# Editing a minibinder against a DUF7674 family protein

The starting design is a helical minibinder of 72 residues that lays its first and third helices against a DUF7674 family protein from Edaphocola. All structures and outcomes here are computed predictions, untested by experiment.

Target sequence: MIHKNEAAIAIIDIMPEAEQDIQTALNKGAFAVVQLFTQKIKQLVADERLAMAEQAMKIMDKIYGQGDHLLKLAVEHTFIFSLRSIAARTKNPCFWGCVPMGLYTAYIHQIYRSNI

Starting binder sequence: MSAREEKQAYLYRDLLEAIGIMKELAPGMDLSEFTEEMLETIESTEDPDEMEDRFLDAMVKAFGAVEAEAEQ

This is the structural model for those sequences.
């Protein structure tokens, strides 16, 4: 089980240029860390950098699957909550194929529960 | 239903769930200002993308305060 500190380390490993921003977010809490990571993924998708976005989403999937209760809530209420709007940043139909199964399953479950 | 109305419904449901979680994590915290800010955001923002962005910003700040309170 990983906590917000381990999540921050995992993000910095794939985005070393974001280290200072992640450390600042870590002081604000798990939700701030995961939301910052969500914004980075959203920007990668908007820039059509889907290979990198896929790598980042694999790290998000690890955080979701192995995270403590608070990390799981943060992923659900920031990243999964935003996934439809993230997908809208590109016209590439391959985007959904880049989404790891654990995150995609959670997204589908959230959509069915909301009836939207 | 319009795209704006769909977004409002989605955000309203998430707000209710989030308030429940916040009450569990920090039972003594006053959530009235947060709730008013979120309702205003949902009801007054015309652009669905802007509405979502403002909603998420406020949500993250509120959970930051809740996390700090729960650690005491």
């Amino acid at each position: 089980m990983i906590h917000k500190n381990e999540a921050a380390i995992a993000i910095i490993d794939i985005m070393p240029e974001a280290e200072q921003d992640i450390q600042t977010a870590l002081n604000k809490g798990a939700f701030a860390v995961v939301q910052l990571f969500t914004q980075k993924i959203k920007q990668l998708v908007a820039d059509e950098r889907l290979a990198m976005a896929e790598q980042a989403m694999k790290i998000m999937d690890k955080i979701y699957g192995q995270g403590d209760h608070l990390l799981k809530l943060a992923v659900e209420h920031t990243f999964i909550f935003s996934l439809r709007s993230i997908a809208a940043r590109t016209k590439n139909p391959c985007f959904w194929g880049c989404v790891p199964m654990g995150l995609y399953t959670a997204y589908i479950h959230q959509i069915y529960r909301s009836n939207i | 239903m319009s795209a704006r109305e769909e977004k409002q419904a989605y955000l309203y449901r998430d707000l209710l769930e989030a308030i429940g979680i916040m009450k569990e994590l920090a039972p003594g915290m006053d959530l009235s200002e947060f709730t008013e800010e979120m309702l205003e955001t949902i009801e007054s923002t015309e652009d669905p993308d802007e509405m979502e962005d403002r909603f998420l910003d406020a949500m993250v700040k509120a959970f930051g305060a809740v996390e700090a309170e729960a650690e005491q």

Binder Tyr10, Leu11 and Asp14 in helix 1 join Glu52, Phe55 and Leu56 in helix 3 around target Phe81. Helix 1 continues past target His77 and Leu73, while helix 3 runs over target Phe31 toward Lys4. Each variant is made from the best design so far, called the incumbent, and compared with it.

## 1. G64E

With G64E present, would the binder be predicted to bind more poorly? Yes, more poorly, so the starting design stays. Binder Gly64 in helix 3 only grazes target Lys28, whereas glutamate rests against Lys28 and Ala32. Binder Asp53 and Leu56 also gain contacts, while Val60 loses target Ala32. These changes do not readily explain the decline.

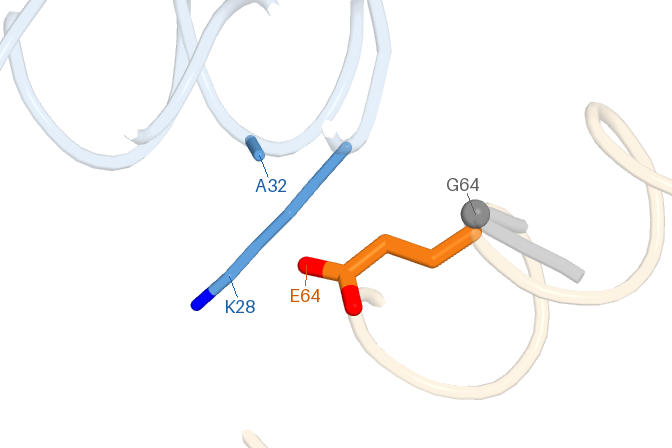
G64E near target Lys28 and Ala32, with the old side chain gray, the new one orange and target residues blue. Only one of the repeated predictions is pictured each time, with dashes for its possible hydrogen bonds; the discussion ignores those that don't recur across predictions.

## 2. Y10R

Does predicted binding rise after Y10R? No, it falls steeply, and the edit is dropped. In helix 1, arginine keeps the tyrosine's hydrogen bonds to target Gln110 and the Phe81 backbone. However, it loses contact with target Ser114 and brings a positive charge close to target Arg84. Repulsion and the missing aromatic ring may both contribute.

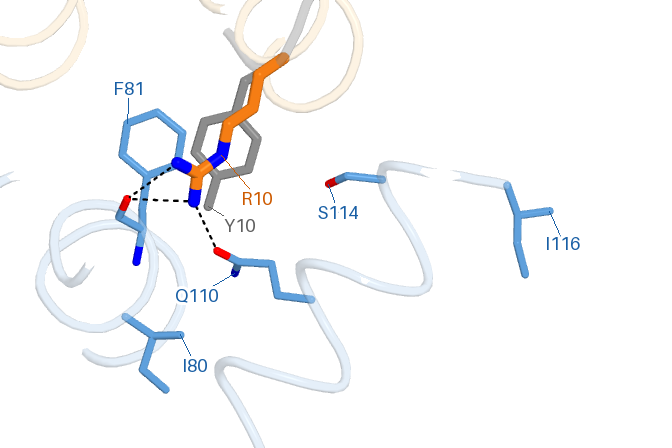
Y10R with target Ile80, Phe81, Gln110, Ser114 and Ile116.

## 3. F63T

Is the F63T variant modelled as a stronger or weaker binder than the incumbent? Far weaker, so it is set aside. Binder Phe63 in helix 3 lies against target Phe31, and with threonine the binder has no reliable placement. A small polar side chain probably cannot replace the broad nonpolar face of a ring.

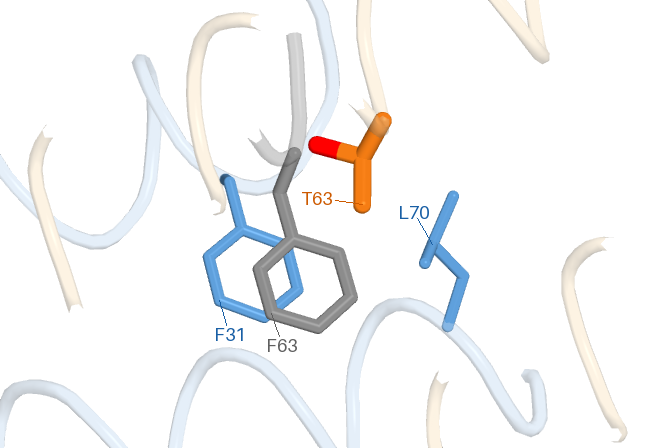
F63T with target Phe31 and Leu70.

## 4. M59K

Is it true that M59K weakens predicted binding? No, it strengthens it, and this variant becomes the incumbent. Binder Met59 in helix 3 has no consistent target contact, but lysine lies along target His77 and hydrogen bonds to its backbone. Binder Leu56 also gains target Gln35 and Thr78, and binder Glu67 gains packing against target Phe31. Lysine likely helps by offering a backbone carbonyl the donor that methionine's side chain lacks.

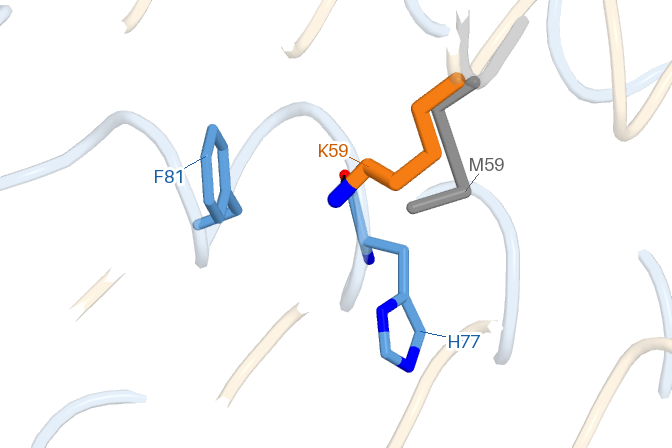
M59K with target His77 and Phe81.

## 5. K59N

Does K59N strengthen the binder's modelled hold on the target? No, the hold gets much weaker, so binder Lys59 stays. Asparagine loses both the packing and the backbone hydrogen bond at target His77, and binder Glu17 also loses contact with that histidine. Asparagine can donate hydrogen bonds, but it seems too short to do so here.

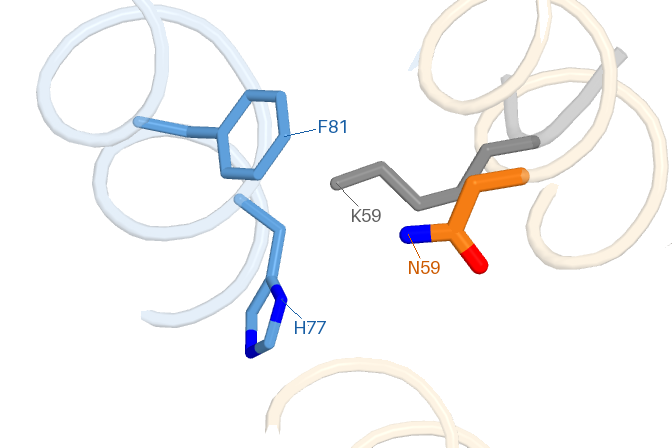
K59N with target His77 and Phe81.

## 6. E67K

If E67K were present, would poorer binding be expected? Yes, far poorer, and the edit is discarded. Binder Glu67 in helix 3 nestles against target Gly29, Ala30, Phe31 and Leu70, hydrogen bonding to the backbone of Ala30 and Phe31. The lysine variant cannot be placed with confidence. Backbone NH groups at the start of a helix generally welcome a carboxylate, which probably makes lysine a poor match.

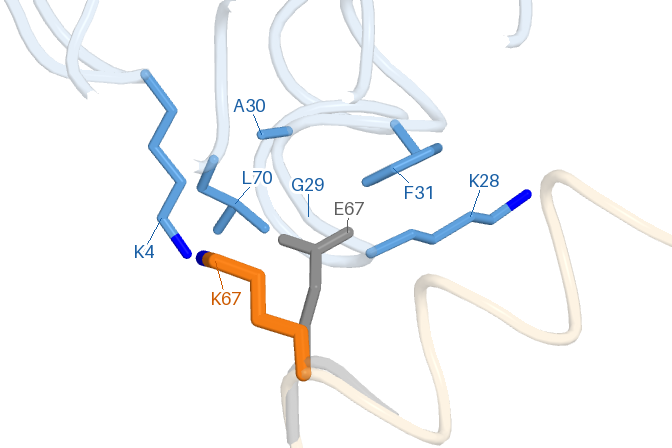
E67K laid onto the earlier design's pose, with target Lys4, Gly29, Ala30, Phe31 and Leu70.

## 7. L56K

Is the L56K variant predicted to be stronger or weaker than the incumbent? Much weaker, so leucine remains. Binder Leu56 in helix 3 fits among target Gln35, Thr78 and Phe81, and with lysine no dependable binding arrangement emerges. Placing a charge in this packed spot is likely costly.

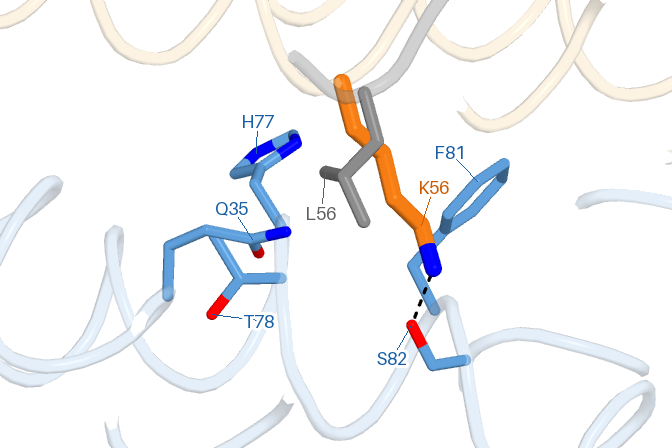
L56K with target Gln35, His77, Thr78, Phe81 and Ser82.

## 8. L25M

Is it true that L25M makes a weaker predicted binder? No, binding hardly shifts, and the incumbent stands. Binder Leu25 in helix 1 brushes target Leu70 and Leu73, while methionine brushes only Leu70. Binder Asp49 gains a salt bridge to target Arg89 as binder Tyr10 and Glu67 each lose a hydrogen bond, so the changes may cancel.

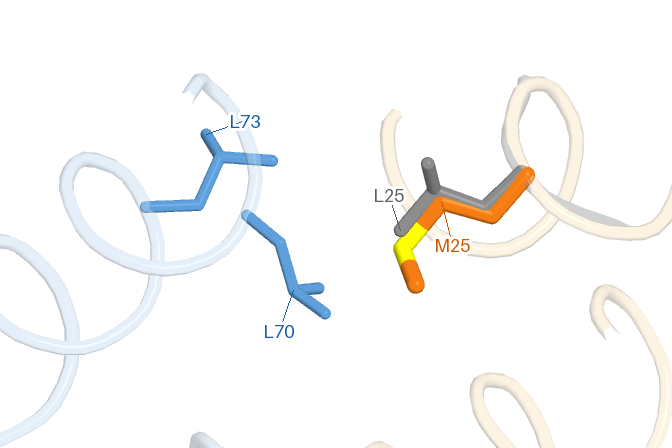
L25M with target Leu70 and Leu73.

## 9. E67S

Does E67S tighten the binder's predicted grip? No, it loosens it greatly, and glutamate stays. Serine only skims target Phe31 and Leu70 and makes neither of glutamate's backbone hydrogen bonds. Binder Glu71 also loses its salt bridge to target Lys4. Serine apparently lacks the reach and charge this site favors.

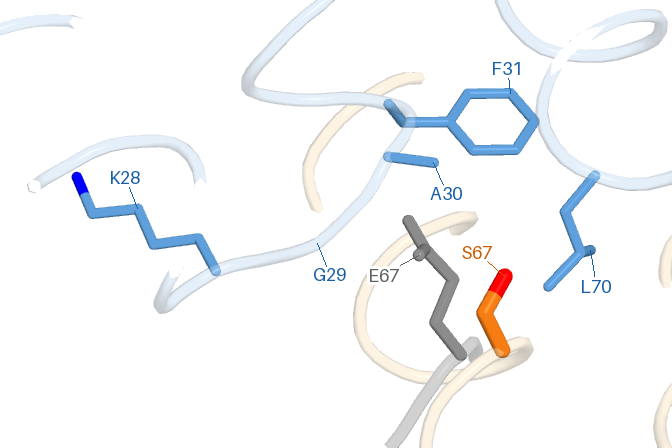
E67S with target Gly29, Ala30, Phe31 and Leu70.

## 10. E67Q

Supposing the binder carried E67Q, would its computed binding be poorer? Yes, by a wide margin, so the edit is rejected. Glutamine keeps target Leu70 and the hydrogen bond to Ala30, but loses the bond to Phe31 and the packing from Gly29 to Phe31. The salt bridge from binder Glu71 disappears again. Since glutamine is about the size of glutamate, the carboxylate itself seems to matter.

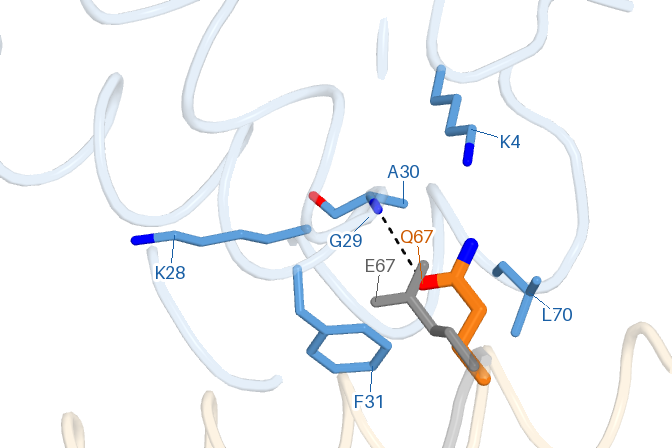
E67Q with target Lys4, Gly29, Ala30, Phe31 and Leu70.

## 11. R13M

Does modelled binding rise after R13M? No, it stays about level, and the incumbent is kept. Binder Arg13 in helix 1 rests on target Ser114, whereas methionine makes only glancing contact with target Arg113 and Ser114. The arginine's contact probably contributes little.

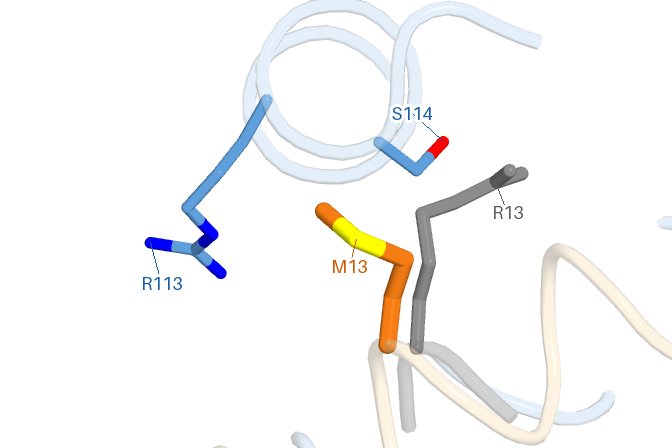
R13M with target Arg113 and Ser114.

## 12. L56F

Is the L56F variant expected to bind more strongly or more weakly than the incumbent? Far more weakly, so it is dropped. Leucine's fit against target Gln35, Thr78 and Phe81 gives way to an uncertain placement of the binder. Phenylalanine is also hydrophobic, which suggests that size and shape matter here too.

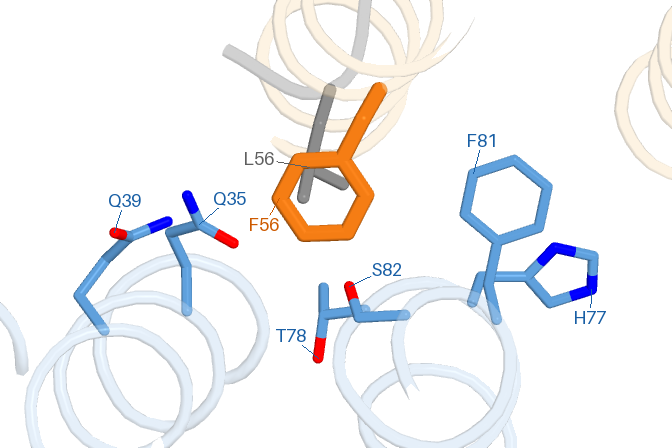
L56F with target Gln35, Gln39, Thr78 and Phe81.

## 13. E71W

Is it true that E71W weakens computed binding? Yes, and the edit is not kept. Near the end of helix 3, tryptophan trades glutamate's salt bridge with target Lys4 for contact with target Leu70. Binder Glu67 now pairs with that lysine and loses its hydrogen bond to target Phe31, along with packing on Ala30 and Phe31. The new hydrophobic contact apparently cannot repay these losses.

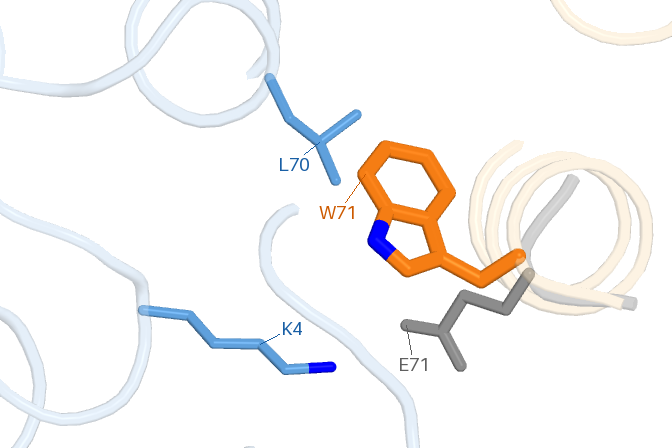
E71W with target Lys4 and Leu70.

## 14. F63T

Does F63T strengthen predicted binding now that the binder carries Lys59? No, binding gets far weaker, and phenylalanine stays. This time threonine still contacts target Phe31, although binder Glu67 stops packing against that residue. Merely touching the target's ring seems to be no substitute for covering it with a large side chain.

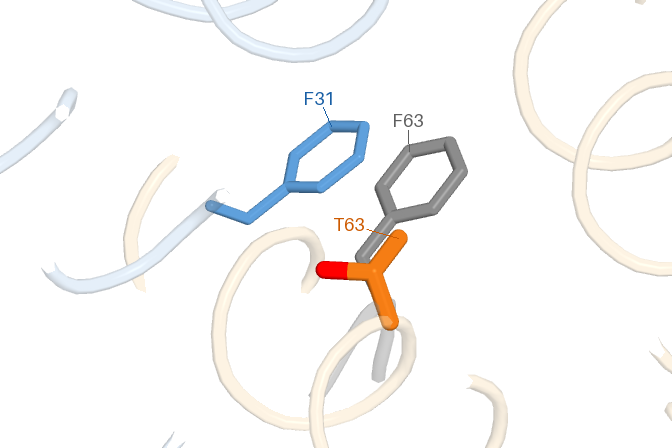
F63T with target Phe31.

## 15. E52S

With E52S in place, would modelled binding be poorer? Yes, so the incumbent remains. Binder Glu52 in helix 3 leans on target Phe81 and hydrogen bonds to target Ser85. Serine scarcely reaches the ring and loses the bond, probably because it is too short. Binder Tyr10 also loses its hydrogen bond to the target backbone.

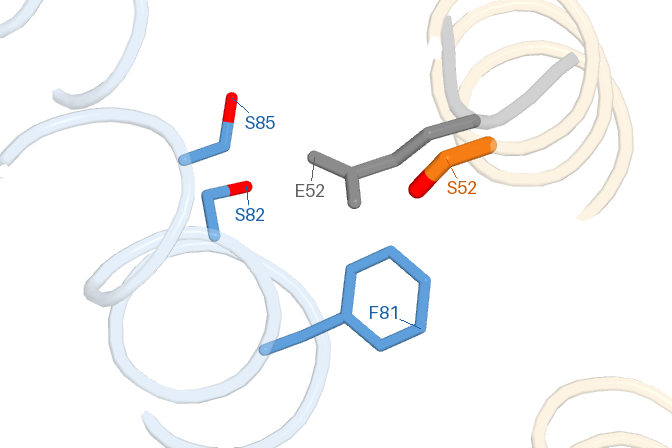
E52S with target Phe81, Ser82 and Ser85.

## 16. E52L

Does predicted binding rise with E52L? No, it falls, and glutamate is retained. Leucine preserves the packing against target Phe81 but cannot hydrogen bond to target Ser85, and binder Tyr10 again loses its backbone bond. Together, the serine and leucine variants suggest that this position needs both reach and a polar tip.

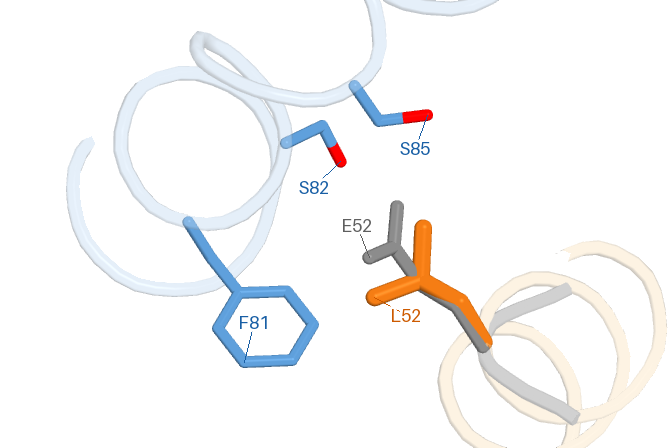
E52L with target Phe81, Ser82 and Ser85.

## 17. F55M

Is the F55M variant a stronger or weaker predicted binder than the incumbent? Much weaker, so it is discarded. Binder Phe55 in helix 3 presses against target Phe81, while methionine finds no lasting target contact. Binder Val60 also loses target Phe31. A rigid ring may support the cluster around target Phe81 better than a flexible chain does.

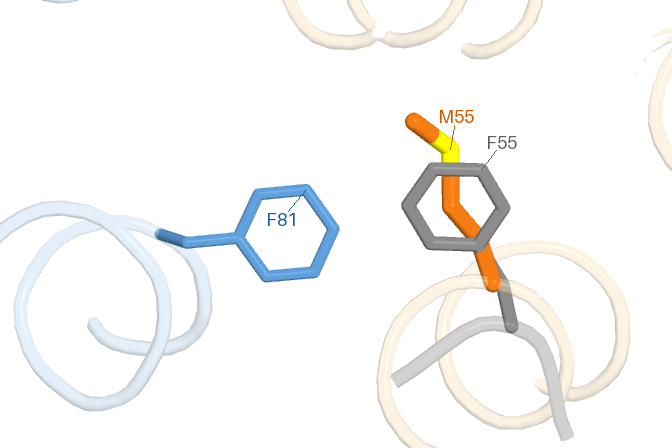
F55M with target Phe81.

## 18. L25V

Is it true that L25V weakens modelled binding? Yes, and leucine stays. Valine gives up leucine's light touch on target Leu70 and Leu73. Since methionine is tolerated, valine's shorter reach or lower helix propensity may be responsible, though such faint contacts are thin evidence.

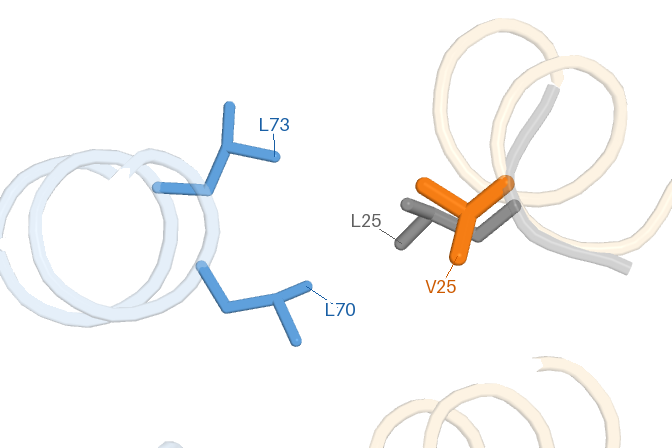
L25V with target Leu70 and Leu73.

## 19. G64E

Does G64E strengthen the predicted hold of a binder that carries Lys59? Yes, and this variant becomes the incumbent. Glutamate again rests against target Lys28 and Ala32, where glycine offers almost nothing. Binder Asp49 and Asp53 gain salt bridges to target Arg89, while binder Val60 loses target Phe31. The same edit hurts the starting design, so its benefit appears to depend on M59K, though the contacts do not show why.

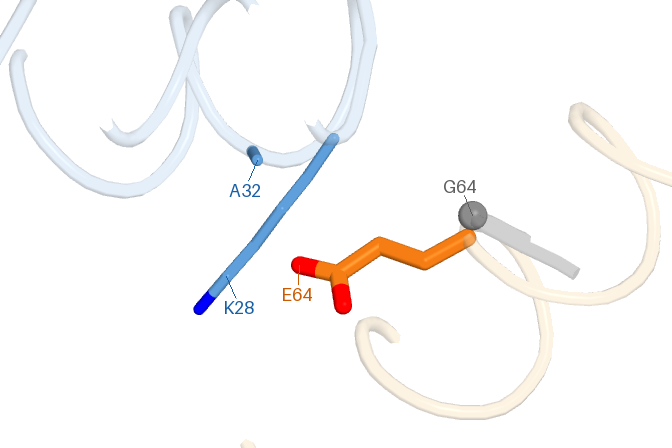
G64E with target Lys28 and Ala32.

## What this target wants from a binder

The best design overall is M59K+G64E. It is predicted to bind far better than the starting design, and its interface is modelled with confidence.

Final binder sequence: MSAREEKQAYLYRDLLEAIGIMKELAPGMDLSEFTEEMLETIESTEDPDEMEDRFLDAKVKAFEAVEAEAEQ

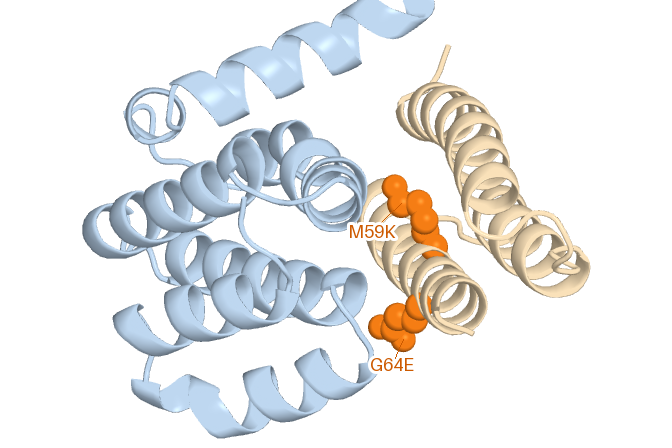
The whole final complex, with the target pale blue, the binder pale orange and the M59K+G64E side chains as orange spheres.

The predictions favor aromatic side chains at binder positions 10 and 55, against target Phe81, and at position 63, against target Phe31. Between these patches, binder position 56 suits leucine, with both lysine and phenylalanine faring much worse.

They also favor polar side chains long enough to reach their partners. Binder Glu67 meets the backbone of target Ala30 and Phe31, binder Lys59 meets target His77, binder Glu52 meets target Ser85, and binder Glu71 meets target Lys4. Glutamate at binder position 64 helps only in the design that already has Lys59. Binder positions 13 and 25 accept methionine without gain, although valine at 25 is disfavored.

Above all, the predictions argue against removing the carboxylate at binder position 67, shortening the lysine at 59, adding charge or bulk at 56, replacing the interface's aromatic rings, or bringing a positive charge near target Arg84.